Engineer: What surface does this minibinder cover on the ribosome maturation factor RimM from Betaproteobacteria?

The target is: MGRVAGAYGVRGWIRVVVDDPEDLGRQTQWWVAGVERAVEEAKSHSGALLAKLQGVDDRGQAQALNGAPVELPRSRLPPLEQGRYYWADLVGLEVVNESGVVLGRVKALFSNGAHDVMELEAPDGGAGRLLPWVPSVVHAVDLERGRIEVQWGADW

The starting binder, 90 residues long, is: SPSELDFAQANYRRNFRHLKMFQPALKKSKKNLKKYTRKLKKAKSKKNKKDYGRNVAQLIDIVTAVSEHVVTSKKQLKEEKKEIKALKAA

Analyst: Two binder helices cover a strand surface that includes the target's F110, V117, L130 and P132, along with loops bearing N112, H115, D155 and W156. All structures and outcomes here are computed, so they are plausible predictions that no measurement has checked. Each round is compared with the template, the best design so far.

Engineer: What does Q58→T do in the binder's second helix?

Analyst: It is computed to be favorable and becomes the template. Glutamine hydrogen-bonds to the target's Q151 and lies against W156, while threonine packs against both without that bond. A compact side chain may fit this spot more easily.

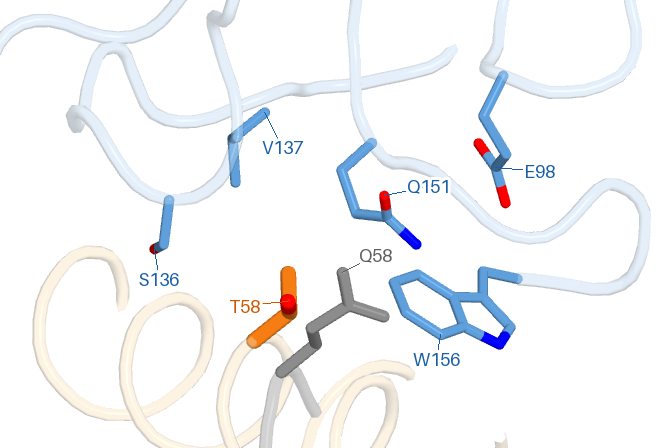
Q58→T near target S136, Q151 and W156, with the old side chain gray, the new one orange and target residues blue. In every panel, a dashed line is a polar contact in that particular model; some don't hold up in repeat predictions, and the text doesn't count them.

Engineer: And reversing a charge in the first helix with E4→K?

Analyst: The mutation is predicted to be tolerated, with no gain, so the template stays. Glutamate only grazes the target's Y8, and lysine finds no lasting partner as the pose shifts.

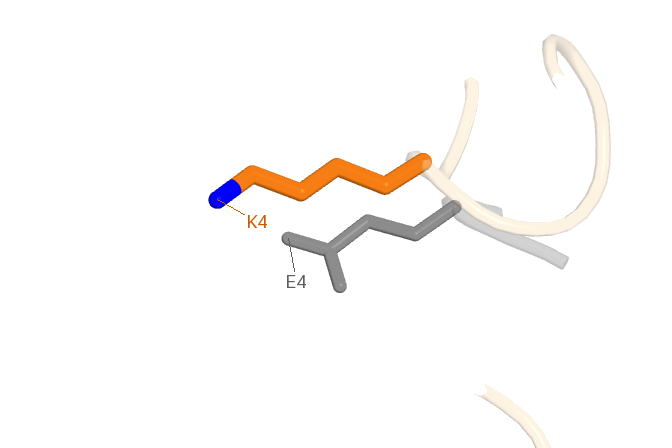
E4→K, with the old binder laid onto the new pose and no target residue near enough to draw.

Engineer: How does N15→S fare, further along that helix?

Analyst: It is computed to be neutral and is not kept. Neither residue holds a contact with the target. The binder shifts, gaining some contacts and losing others, with no evident net effect.

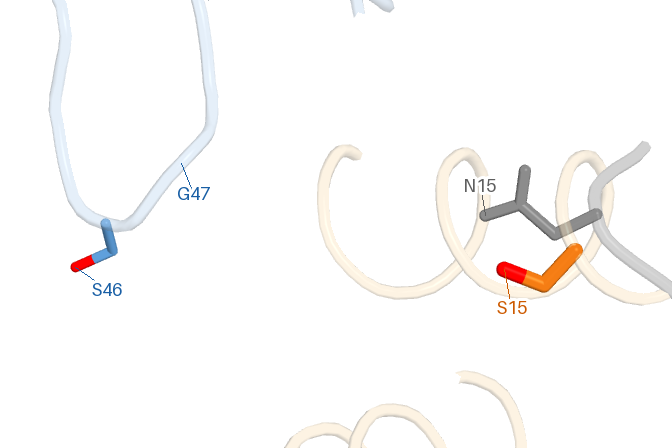
N15→S beside target S46 and G47.

Engineer: What about E68→L in the second helix?

Analyst: Leucine is predicted to be tolerated, leaving the template unchanged. A hydrogen bond to the target's H115 gives way to packing against A114, which the binder's H69 also reaches in the shifted pose. The new packing may offset the lost bond.

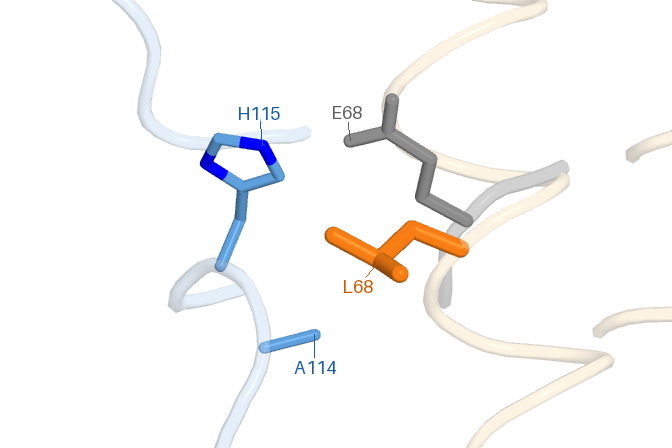
E68→L with target A114 and H115.

Engineer: What happens with Y36→L in the first helix?

Analyst: That is predicted to be severely damaging, and it is dropped. Tyrosine hydrogen-bonds to the target's D155 and rests against W156, whereas leucine, shorter and without a hydroxyl, keeps neither contact. The pose moves and gains packing elsewhere, but binder K35 loses its salt bridge to D155, and binder K28 its hydrogen bond to the W156 backbone. Tyrosine probably steadies this whole polar cluster.

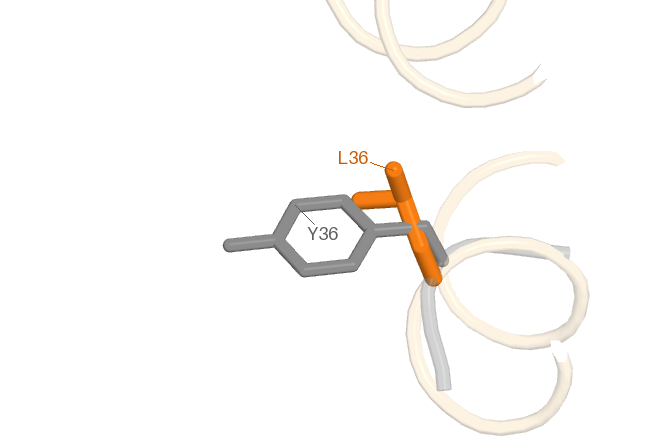
Y36→L, with the old binder overlaid on the new pose and no target residue within drawing range.

Engineer: Does E79→D, late in the second helix, matter?

Analyst: Shortening this acid is computed to be neutral, so the template stands. Neither version engages the target steadily, although binder E4 picks up a contact with target R15.

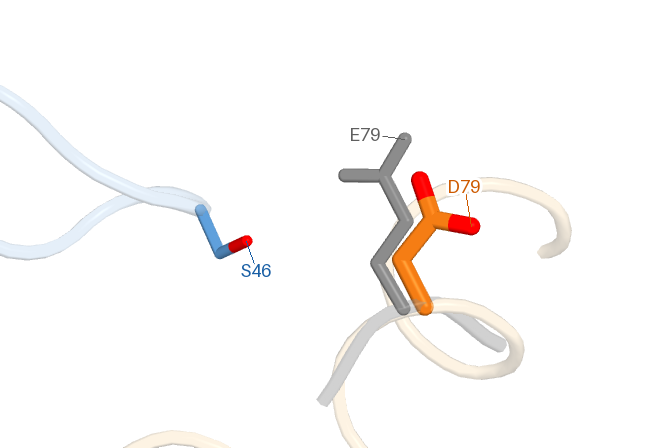
E79→D with target S46.

Engineer: And R14→E in the first helix?

Analyst: The charge reversal is predicted to be tolerated but is not carried forward. The pose changes, yet neither side chain has a stable target partner, which may explain the indifference.

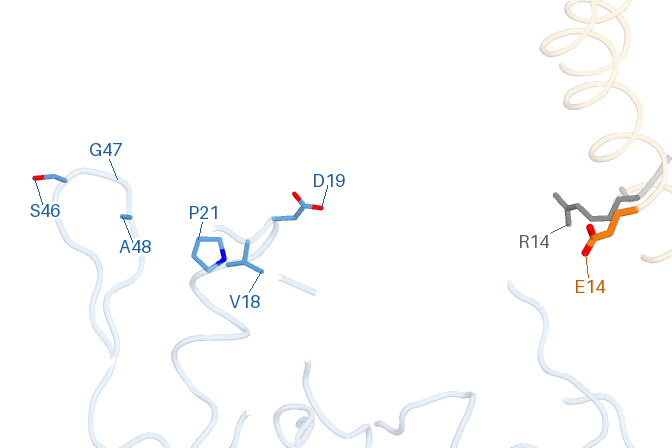
R14→E near target V18, D19, P21 and S46.

Engineer: What comes of F7→Q + K35→N + T58→W?

Analyst: Together they are computed to be strongly unfavorable and are discarded. In the first helix, position 7 loses its packing against target L50, and position 35 its salt bridge to target D155. Tryptophan at 58 retains threonine's partners and adds a hydrogen bond to the target's S136 backbone, but the pose shifts, and binder K28 and N32 lose contacts with target W156. No single mutation can be assigned the blame.

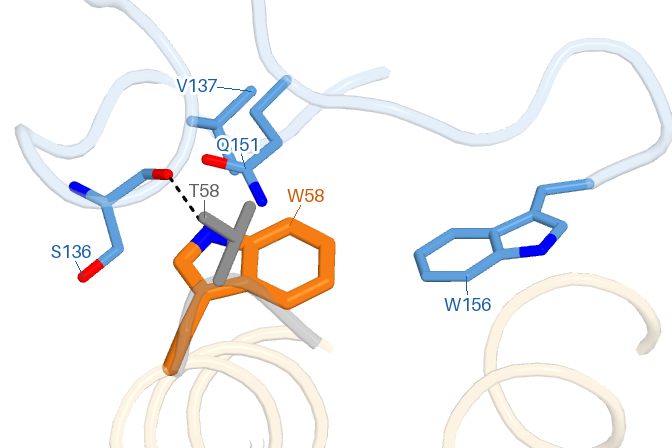
T58→W among target S136, V137, Q151 and W156.

Engineer: What about F7→I alone?

Analyst: It is predicted to be tolerated, and the template keeps phenylalanine. In a shifted pose, isoleucine meets the target's W13 where phenylalanine meets L50, apparently an even trade of hydrophobic contacts.

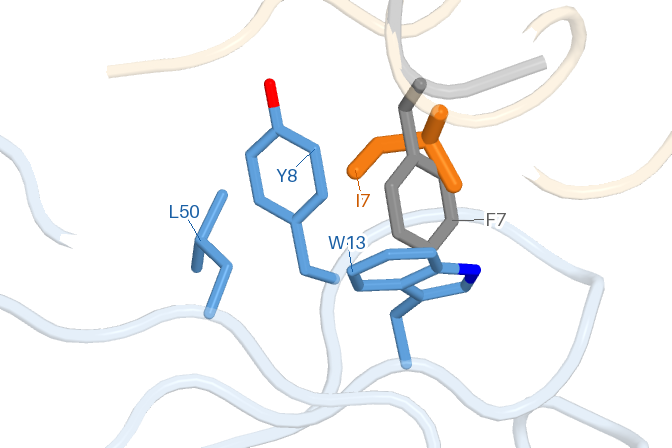
F7→I with target Y8, W13 and L50, the old binder laid onto the new pose.

Engineer: How does N55→L do in the second helix?

Analyst: This mutation is computed to be unfavorable, so asparagine stays. Both residues lie against the target's W156, and leucine also reaches Q151. The contacts do not explain the decline.

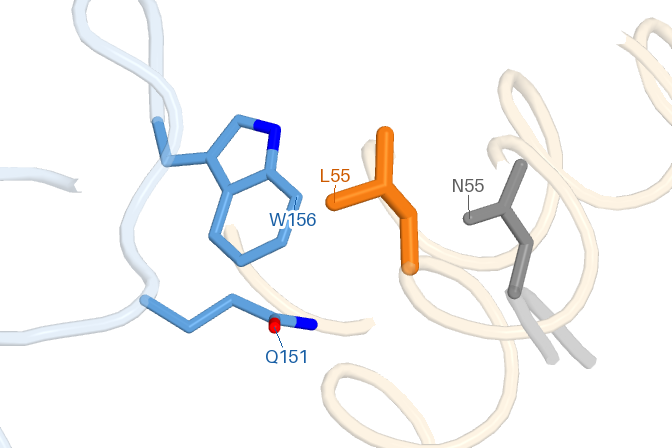
N55→L beside target Q151 and W156.

Engineer: And K35→R + A65→G + E79→D?

Analyst: The combination is predicted to be highly damaging and is set aside. Arginine preserves the salt bridge to target D155, and position 79 still has no steady partner. In the second helix, alanine at 65 sits against the target's H115 and P132, while glycine merely brushes H115. The pose shifts, and binder Y36 loses its bond to D155. Glycine is a reasonable suspect, since it removes a methyl group and tends to loosen helices, but this round does not isolate it.

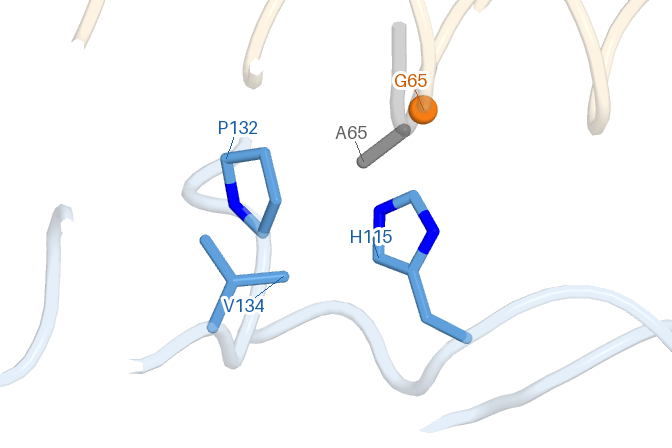
A65→G with target H115, P132 and V134.

Engineer: What does V66→F do, one position along?

Analyst: Phenylalanine is predicted to be advantageous and joins the template. Valine hardly reaches the target's P132, whereas the ring packs against V117, L130 and P132. It seems to fill space over a hydrophobic strand surface that valine is too short to cover.

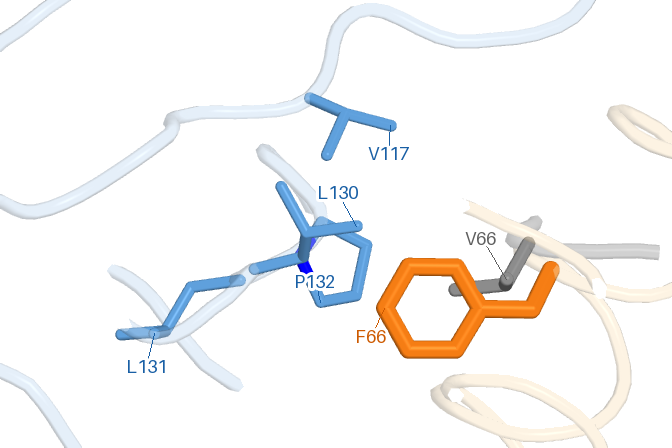
V66→F with target V117, L130, L131 and P132.

Engineer: How about R14→L + I62→M + T72→N?

Analyst: That set is computed to be very unfavorable and is not adopted. In the second helix, isoleucine at 62 nestles among the target's P132, V137, W152 and W156, and methionine misses V137. Asparagine at 72 only skims target N112, where threonine packs, and position 14 has just glancing contacts either way. Binder H69 also loses its backbone hydrogen bond to N112. Looser packing at 62 and 72 could contribute, though the effects cannot be separated.

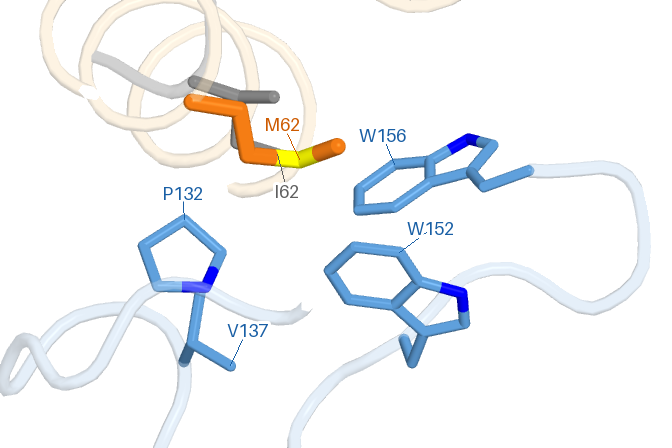
I62→M among target P132, V137, W152 and W156.

Engineer: And L59→K in the second helix?

Analyst: Lysine is predicted to be damaging, so leucine remains. Either one touches the target's W156, but with lysine, binder N32 loses its contact with that residue. A charged group is probably a poorer neighbor for the ring here than a nonpolar branch.

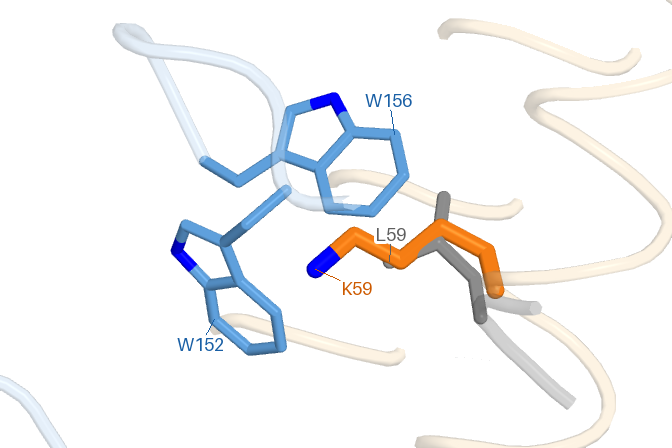
L59→K beside target W152 and W156.

Engineer: What follows from R54→T + T58→N + A65→S, all in that helix?

Analyst: The trio is computed to be unfavorable, and the template holds. Positions 54 and 58 both let go of the target's Q151, while serine at 65 keeps target P132 but loses H115. The hydrogen bond from binder E68 to H115 also disappears. Any of these losses might matter.

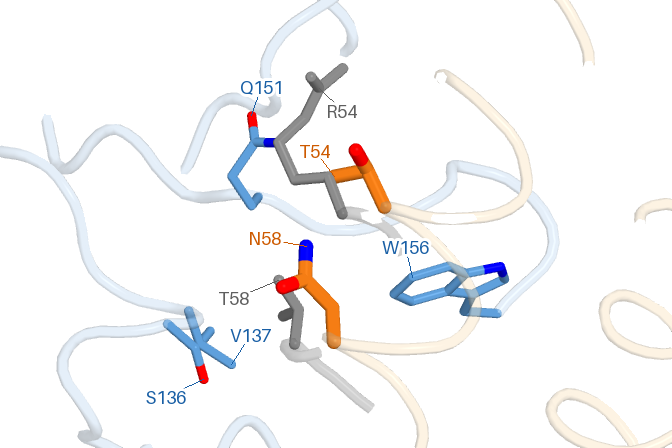
T58→N and R54→T near target S136, V137, Q151 and W156.

Engineer: What is the result of I62→W?

Analyst: It is predicted to be severely damaging, and isoleucine is retained. Tryptophan touches all of isoleucine's partners plus the target's L131, but the binder shifts, and its F7 and A25 lose contacts. The ring is likely too bulky for this site, so a longer list of neighbors need not mean a better fit.

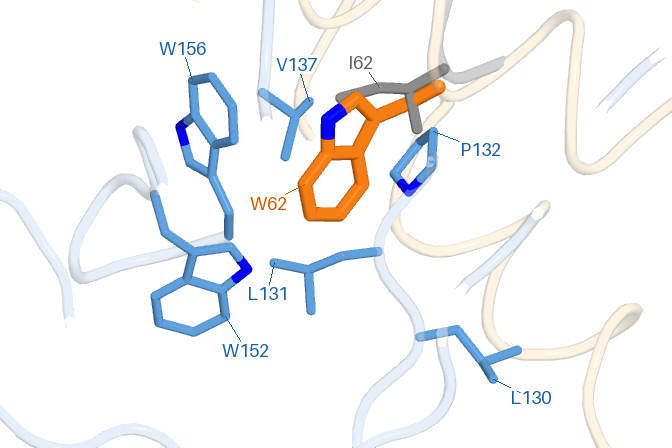
I62→W with target L131, P132, V137, W152 and W156, the old binder laid onto the new pose.

Engineer: And F22→V + P24→K + H69→F?

Analyst: These are computed to be favorable together, and all enter the template. In the second helix, phenylalanine at 69 gives up histidine's side-chain hydrogen bonds, keeps the backbone bond to target N112, and packs across the target's F110, S111, N112, H115 and V117. In the first helix, valine at 22 retains target F110 but loses V117 and L130. Position 24 has no steady contact either way, though replacing proline may stabilize the helix. Broader packing and a sounder helix are both plausible causes, and neither is isolated.

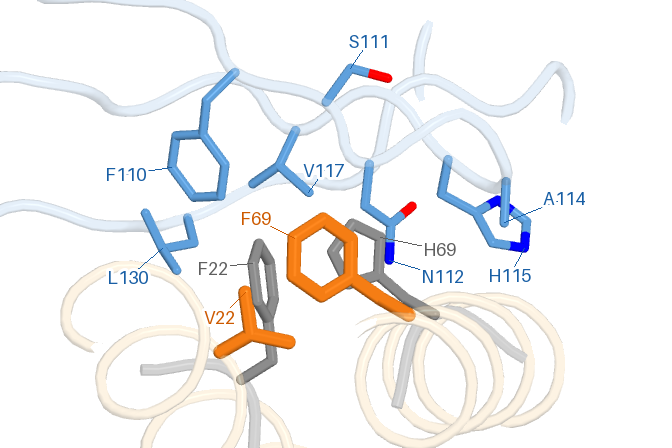
H69→F and F22→V with target F110, N112, H115, V117 and L130.

Engineer: Which design ranks best overall?

Analyst: The one carrying F22→V + P24→K + Q58→T + V66→F + H69→F, which is predicted to be strongly advantageous over the start and has a confidently modelled interface.

Its sequence is: SPSELDFAQANYRRNFRHLKMVQKALKKSKKNLKKYTRKLKKAKSKKNKKDYGRNVATLIDIVTAFSEFVVTSKKQLKEEKKEIKALKAA

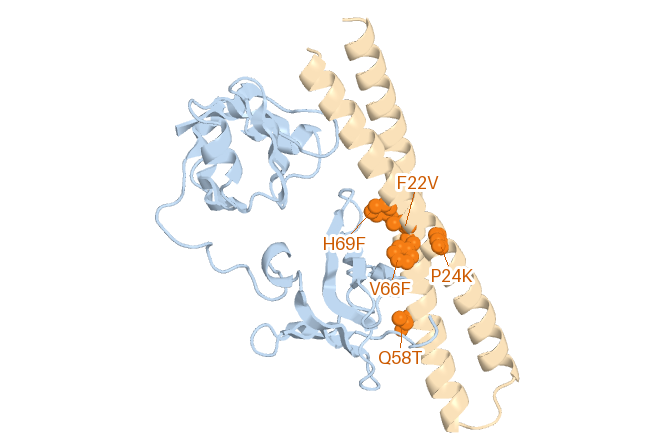
The whole final complex, with the target pale blue, the binder pale orange and side chains that differ from the start as orange spheres.

Engineer: So what does this target want from a binder?

Analyst: The predictions favor hydrophobic cover over the target's strands, with side chains sized to each site. On the binder, that means phenylalanine at 66 and isoleucine at 62. Phenylalanine at 69, valine at 22 and alanine at 65 also appear suitable, though their support comes only from combined mutations.

Around the target's D155 and W156, the predictions favor a mixed surface: tyrosine at binder position 36 for its hydrogen bond, compact threonine at 58, asparagine at 55 and nonpolar leucine at 59. Binder K28 and K35 add modelled polar links there, while S73 and Q76 hydrogen-bond to target N112.

Binder positions 4, 7, 14, 15, 68 and 79 accept the single substitutions tried, without benefit. The changes to avoid are leucine at 36 or 55, lysine at 59 and a bulky ring at 62, along with combinations that strip contacts from the target's D155, H115 or N112.